Nanobody recognition of a UbiC transcription regulator-associated domain

A protein surface that mixes hydrocarbon with charge poses a problem of balance: a partner must displace water from it while compensating the polar groups it covers. The site considered here, formed by strands and neighbouring loops, is such a surface. It belongs to a UbiC transcription regulator-associated domain-containing protein from Pseudonocardiaceae, and the binder is a nanobody, whose framework carries the loops CDR1, CDR2 and CDR3.

The target sequence, possibly one domain of the protein: MYARLEESGRRVASFAEKVGSRMPTPEEASRLQLGQGVTVLTVARVAYAQDGTPLEVNDMVLPADRCELTYEWTAD

The starting nanobody: QVQLVESGGGLVQAGGSLRLSCAASGSISSFLLTGWYRQAPGKQRELVAAILIDGRTSYADSVKGRFTLSRDNAKNTVYLQMNSLKPEDTAVYYCNVLDHRLYWGQGTQVTVSS

This is the structural model for those sequences.
Amino acid sequence: MYARLEESGRRVASFAEKVGSRMPTPEEASRLQLGQGVTVLTVARVAYAQDGTPLEVNDMVLPADRCELTYEWTAD
Amino acid sequence: QVQLVESGGGLVQAGGSLRLSCAASGSISSFLLTGWYRQAPGKQRELVAAILIDGRTSYADSVKGRFTLSRDNAKNTVYLQMNSLKPEDTAVYYCNVLDHRLYWGQGTQVTVSS
């Protein structure tokens, strides 16, 4: 979830992200209604201003059988 | 699972210095973010200083020039050197890291008397 932090007068300039996978905890399996053997994707992301100030931090747990992550960027 | 152990808080007179430490159970060079936040009674938690995975540091305007964030990767420890302390710096200081999840320390009290 990307929360609004621009009240400080700073804009999001970039992101850093860590993606992983693991078996869910029992709480995650119940909350996400996961079948047996379904893994989760973990996504941690920081949004930060041009000067490096962190503006938003987010961590997500996603069902791997129903979600995928897609990335597009330019070389250089 | 990352565990964080904070130390170095205490009572100090205005104009004095303290150094806070935060020892992490994981490799701090791999964390997306490592930082210090603080919360004074009746106020929202606010950023004090942060270091990103690429090594850039940032500081709240209220502490720039007085506080310095540093890290020792061999000891997996982050330090906050706090100089020229003011009563307004009185707060509980929390270390945090963003790895695969966001983790917080238990907090350490800093009290600056006039």

All structures and shifts in binding described here are computed, and none has been checked by experiment. Each mutant is made from, and compared with, the best design so far, called the parent sequence. Changes are always in the nanobody.

With Leu32Phe/Leu102Phe, affinity for the target is expected to decrease. In the parent sequence, Leu32 of CDR1 lies against target Ala16, Glu17, Lys18 and Ala44, while Leu102 of CDR3 meets target Val57. The mutant cannot be placed reliably. Phenylalanine keeps the nonpolar character, so bulk or shape may be at fault, at either position.

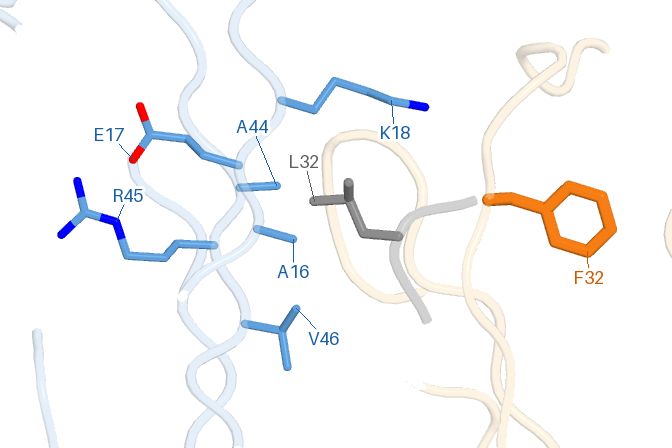
Leu32Phe, overlaid on the parent pose, with the old side chain gray, the new one orange and target residues, including Ala16, Lys18 and Ala44, blue. Here and below, any dashes link polar atoms that lie close in one sampled model; the discussion ignores those that don't recur across predictions.

Where Leu52Gln is made, predicted affinity is preserved. This CDR2 residue still touches target Tyr48 but leaves target Gly52, whose backbone now hydrogen-bonds to binder Ser58. The backbone bond from binder Leu102 to target Asp59 is lost. These exchanges appear to balance, and the parent sequence is kept.

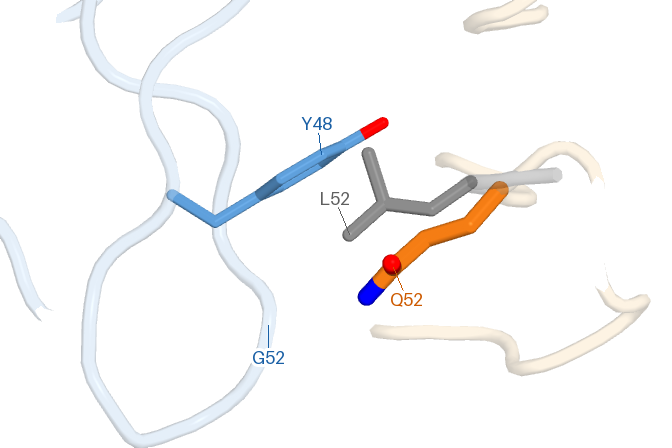
Leu52Gln beside target Tyr48 and Gly52.

The Leu102Tyr mutant's computed affinity is maintained. Like leucine, tyrosine rests on target Val57 and makes the backbone hydrogen bond to target Asp59. There seems to be room for a ring but no reward, so the change is not adopted. This tolerance casts suspicion on Phe32 in the earlier pair.

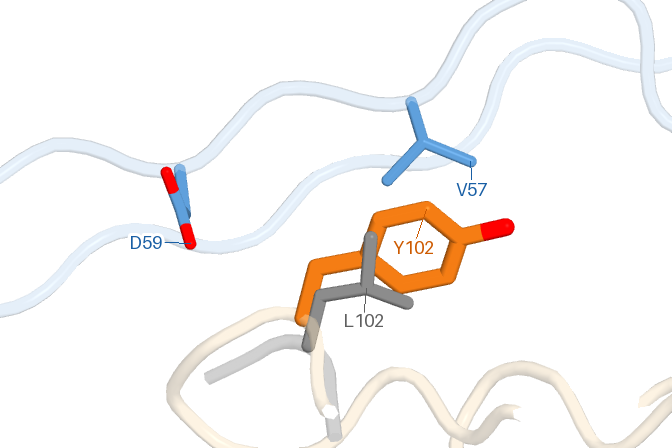
Leu102Tyr with target Val57 and Asp59.

Leu98Gln is predicted to weaken binding. Leu98 of CDR3 sits among target Ala44, Arg45, Val46 and Val57, a largely nonpolar patch on the strands. With glutamine, no dependable complex emerges. An amide there would probably surrender its water without finding hydrogen-bond partners in return.

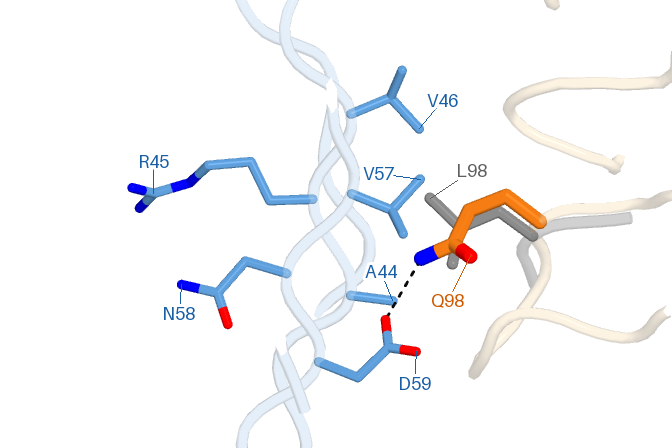
Leu98Gln among target Ala44, Arg45, Val46 and Val57.

With Leu52Asn/Arg101Gln, affinity is expected to stay put. Asn52 retains contact with target Tyr48. In CDR3, Arg101 touches target Asp59 but holds its positive charge near target Arg22, whereas Gln101 hydrogen-bonds to that arginine. Any relief of repulsion may be offset by the contacts given up, and neither change is kept.

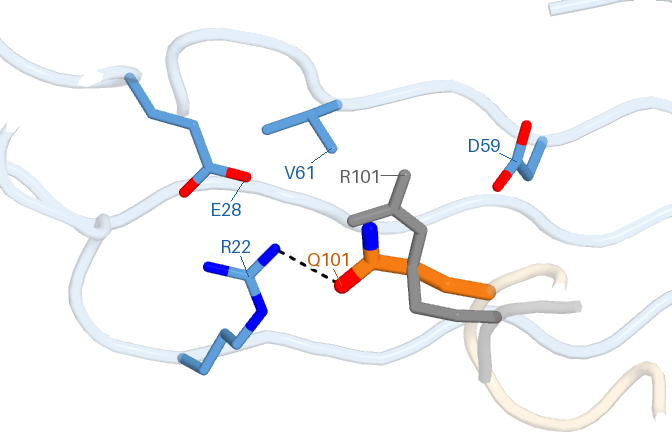
Arg101Gln near target Arg22, Glu28 and Asp59.

Where Leu32Glu/Ser58Pro is made, modelled affinity falls steeply, and the binder's placement becomes uncertain. Glutamate brings charge to a position that covered target Ala16 and Ala44. Proline constrains the CDR2 backbone where serine touched target Thr53. Either could account for the loss.

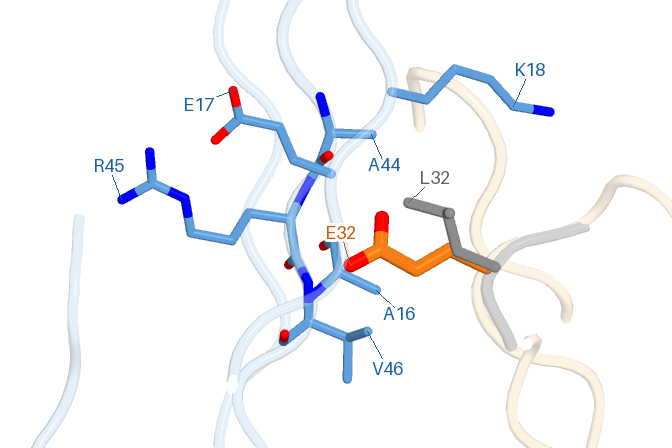
Leu32Glu, overlaid on the parent pose, near target Ala16, Glu17, Lys18 and Ala44.

The Phe31Glu/Arg56Leu mutant's predicted affinity decreases. Phe31 of CDR1 only grazes target Lys18, and Arg56 of CDR2 leans on target Tyr48. These modest contacts do not readily explain the result, and the mutant gives no trustworthy structure for comparison.

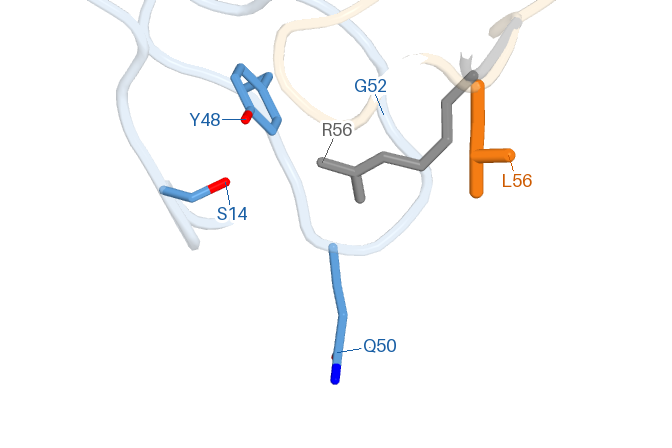
Arg56Leu, overlaid on the parent pose, near target Tyr48, Gln50 and Gly52.

Ser58Asp/Leu98Pro is predicted to weaken binding severely. No convincing binding mode remains. Proline lacks both a backbone NH and leucine's reach toward target Val46 and Val57, so it may distort CDR3 while uncovering the patch. The new charge beside target Thr53 could also contribute.

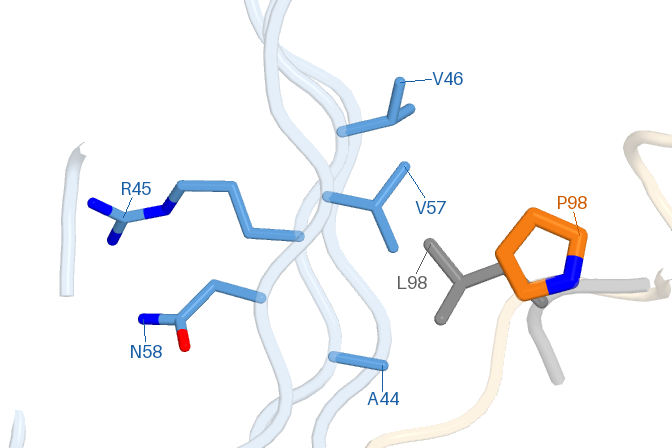
Leu98Pro, overlaid on the parent pose, with target Ala44, Val46 and Val57.

With Leu33Met/Leu98Met, affinity is expected to increase. Leu33 of CDR1 reaches only target Pro54, whereas Met33 extends to target Leu5 and Val46 as well. Met98 keeps target Ala44, Val46 and Val57 covered, and binder Leu32 gains target Arg45 and Val46, although binder Leu102 loses its backbone hydrogen bond. Longer, flexible nonpolar chains plausibly fit this surface more closely, though neither change can be credited alone. This mutant becomes the parent sequence.

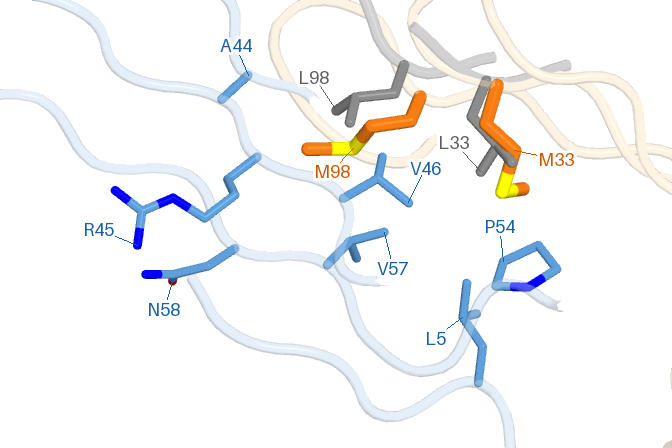
Leu33Met/Leu98Met with target Leu5, Val46, Pro54 and Val57.

Where Leu32Gln/Leu102Ile is made, computed affinity drops. The nanobody adopts a different pose. Gln32 finds no lasting partner, where leucine spanned target Ala16 to Lys18 and Ala44 to Val46, and Ile102 moves from target Val57 to Pro54, Leu55 and Glu56. Loss of a nonpolar anchor at 32 could explain the shift, but isoleucine may share the blame.

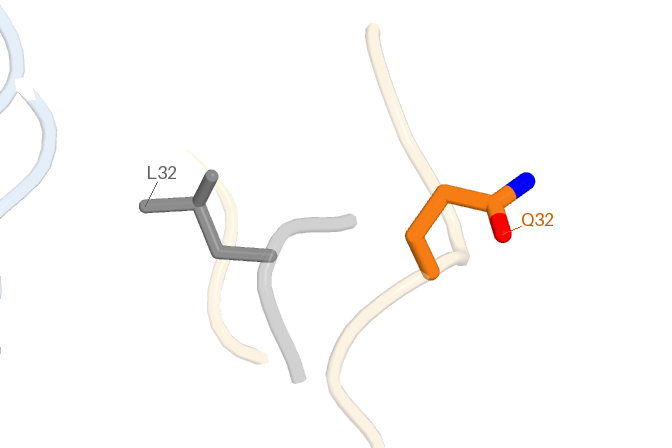
Leu32Gln, with the parent binder overlaid on the new pose and no target residue near enough to draw.

The His100Asp mutant's predicted affinity increases. In the parent sequence, this CDR3 histidine merely brushes target Lys18, Thr42, Ala44 and Asp59. Aspartate forms a salt bridge with target Arg22 and settles against Thr42. Giving that arginine an opposite charge is the likely benefit, and it apparently outweighs a lost hydrogen bond between binder Ser58 and target Gly52. Asp100 is carried forward.

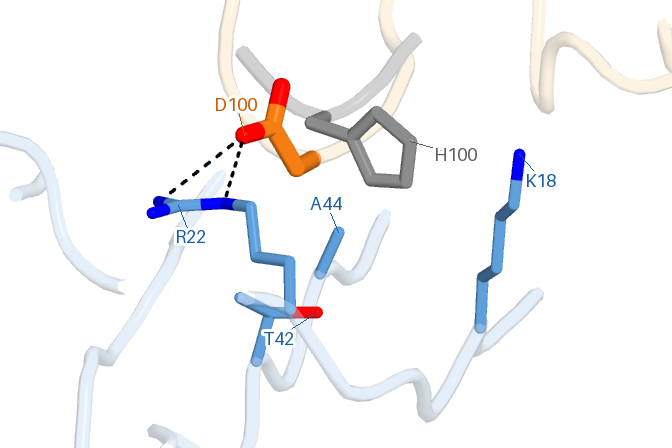
His100Asp with target Lys18, Arg22 and Thr42.

Arg101Lys has no appreciable effect on modelled binding. Lysine preserves both the positive charge and the contact with target Asp59. Together with the earlier glutamine, this suggests that the guanidinium group is dispensable. The parent sequence retains arginine.

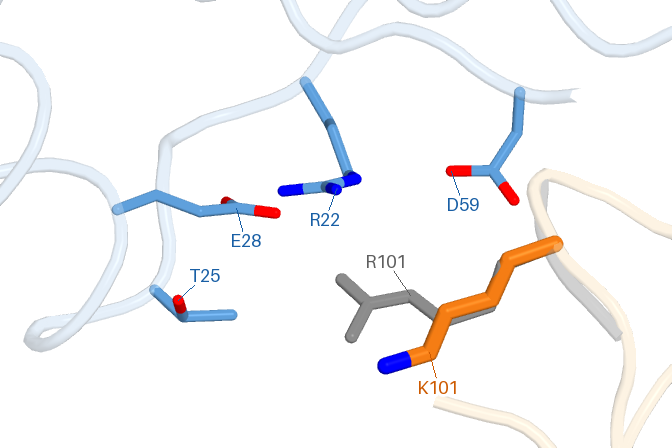
Arg101Lys near target Arg22, Glu28 and Asp59.

With Leu52Met/Asp100Gly, affinity is expected to decrease sharply. The complex is no longer well defined. Glycine removes the carboxylate that pairs with target Arg22 and may loosen CDR3. Since binder position 52 has accepted other side chains against target Tyr48, Gly100 is the likelier cause, although methionine is not tested alone.

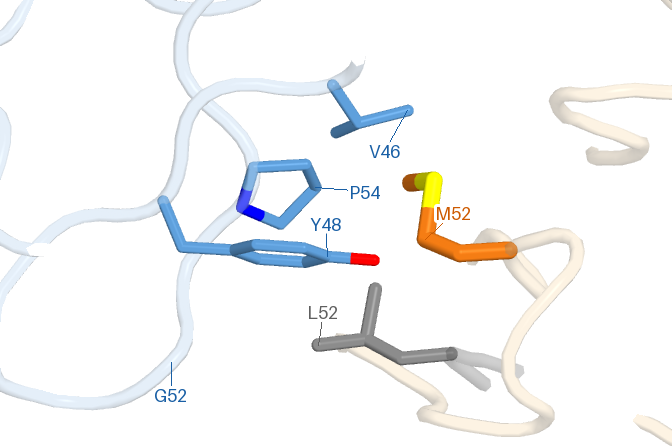
Leu52Met near target Tyr48, Gly52 and Pro54.

Where Asp99Gln is made, predicted affinity declines. Asp99 of CDR3 forms a salt bridge with target Lys18, and glutamine replaces it with a hydrogen bond. The partner is the same, which suggests that the negative charge itself matters.

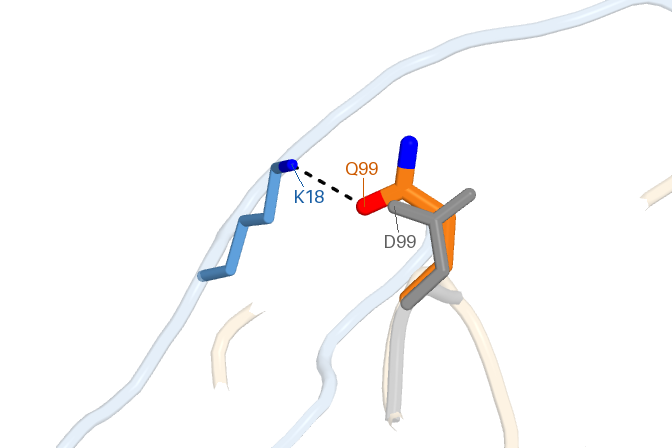
Asp99Gln beside target Lys18.

The Leu102Ile mutant's computed affinity decreases. Both isomers touch target Val57, so the contacts leave the loss unexplained. Isoleucine branches at the beta carbon, unlike leucine and the tolerated tyrosine, and may suit the local backbone less well.

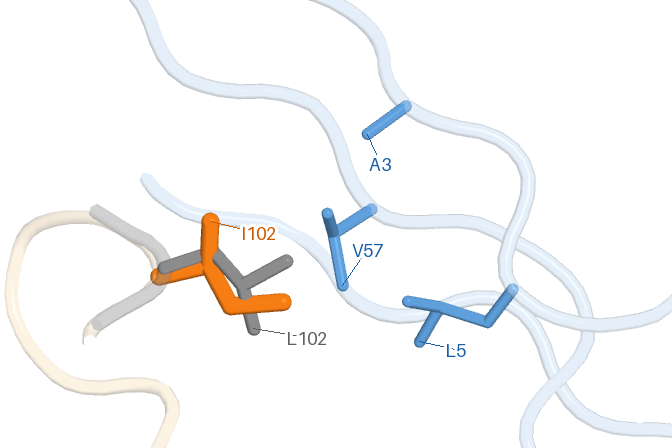
Leu102Ile with target Ala3, Leu5 and Val57.

Ser30Val/Leu32Gly is predicted to weaken binding greatly. The mutant has no credible docked arrangement. Ser30 of CDR1 holds target Lys18 through a backbone hydrogen bond, which valine could in principle keep. Glycine, however, deletes the side chain lying across target Ala16, Ala44 and Val46, making it the more plausible, though unproven, cause.

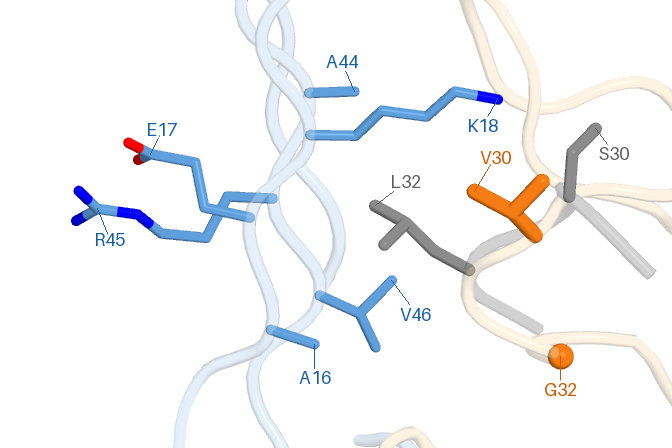
Ser30Val/Leu32Gly, overlaid on the parent pose, with target Ala16, Lys18, Ala44 and Val46.

With Leu32Lys/Met98Ile, affinity is expected to fall a long way. The binder's position is again unresolved. Lysine would bring positive charge onto nonpolar surface near target Lys18, while isoleucine replaces a pliable chain over target Val46 and Val57 with a shorter, branched one. Their effects cannot be separated.

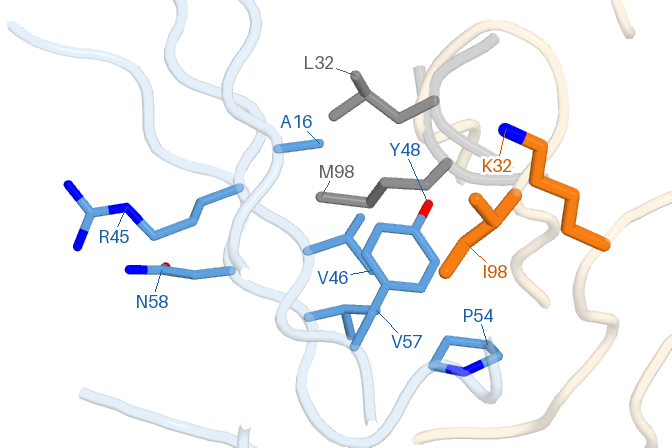
Leu32Lys/Met98Ile with target Ala16, Val46, Tyr48 and Val57.

Where Ser30Gly/Met33Phe is made, predicted affinity climbs. Phe33 keeps methionine's contacts with target Leu5, Val46 and Pro54 and adds Tyr48 and Val57. Gly30 preserves the backbone bond to target Lys18. Framework Leu47 gains target Thr53, while binder Leu32 releases target Glu17 and Arg45. The broad ring probably fills the hydrophobic patch better, though glycine may help the loop adjust. Both changes enter the parent sequence.

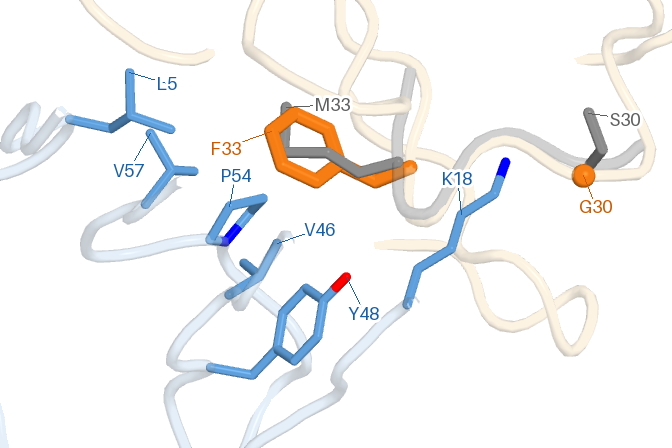
Ser30Gly/Met33Phe with target Leu5, Lys18, Val46, Tyr48, Pro54 and Val57.

The Ala50Tyr/Leu52Gln mutant's modelled affinity decreases. Ala50 of CDR2 simply touches target Pro54, whereas tyrosine also hydrogen-bonds to the backbone of target Asp51, Gly52 and Thr53. Gln52 stays on target Tyr48 but leaves Gly52. Meanwhile binder Leu32, Phe33 and Leu47 lose target Ala16, Tyr48 and Thr53, respectively. Because Leu52Gln was neutral in an earlier background, the tyrosine may be buying its new bonds at the cost of packing elsewhere. The parent sequence stands.

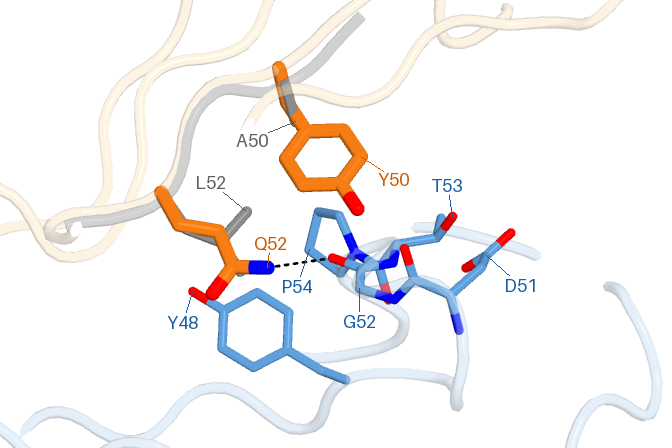
Ala50Tyr/Leu52Gln with target Tyr48 and Asp51 through Pro54.

The best design overall carries Ser30Gly/Leu33Phe/Leu98Met/His100Asp. It is predicted to bind far better than the starting nanobody, and its interface is modelled with confidence.

Its sequence: QVQLVESGGGLVQAGGSLRLSCAASGSISGFLFTGWYRQAPGKQRELVAAILIDGRTSYADSVKGRFTLSRDNAKNTVYLQMNSLKPEDTAVYYCNVMDDRLYWGQGTQVTVSS

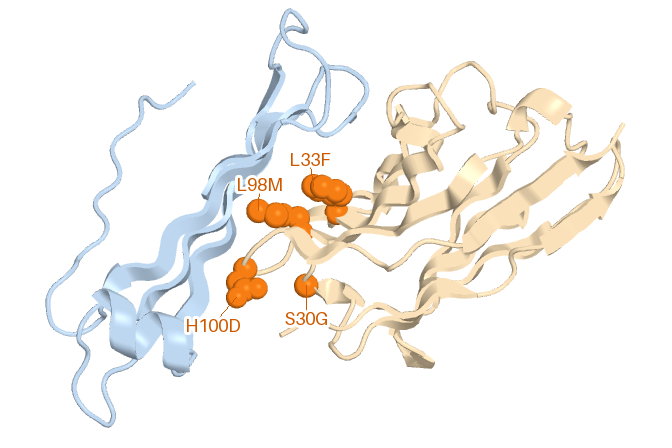
The whole final complex, with the target pale blue, the binder pale orange and side chains that differ from the start as orange spheres.

Against this target, the predictions favor a nonpolar centre at binder positions 32, 33 and 98. Leucine at 32 covers target Ala16, Ala44 and Val46, and every mutant replacing it fares worse, though always alongside another change. Phenylalanine at 33 and methionine at 98, each introduced as part of a pair, converge on target Val46 and Val57. Beside this centre, the predictions favor aspartates at 99 and 100, matched to target Lys18 and Arg22.

The surrounding positions appear more forgiving. Binder position 30 acts through a backbone bond and accepts glycine, 52 accepts amides, 101 accepts lysine or glutamine, and 102 accepts leucine or tyrosine. The predictions argue against polar, charged or backbone-altering residues in the nonpolar centre, removal of either carboxylate, isoleucine at 102 and, more tentatively, bulk at 50, where extra hydrogen bonds do not appear to repay disturbed packing.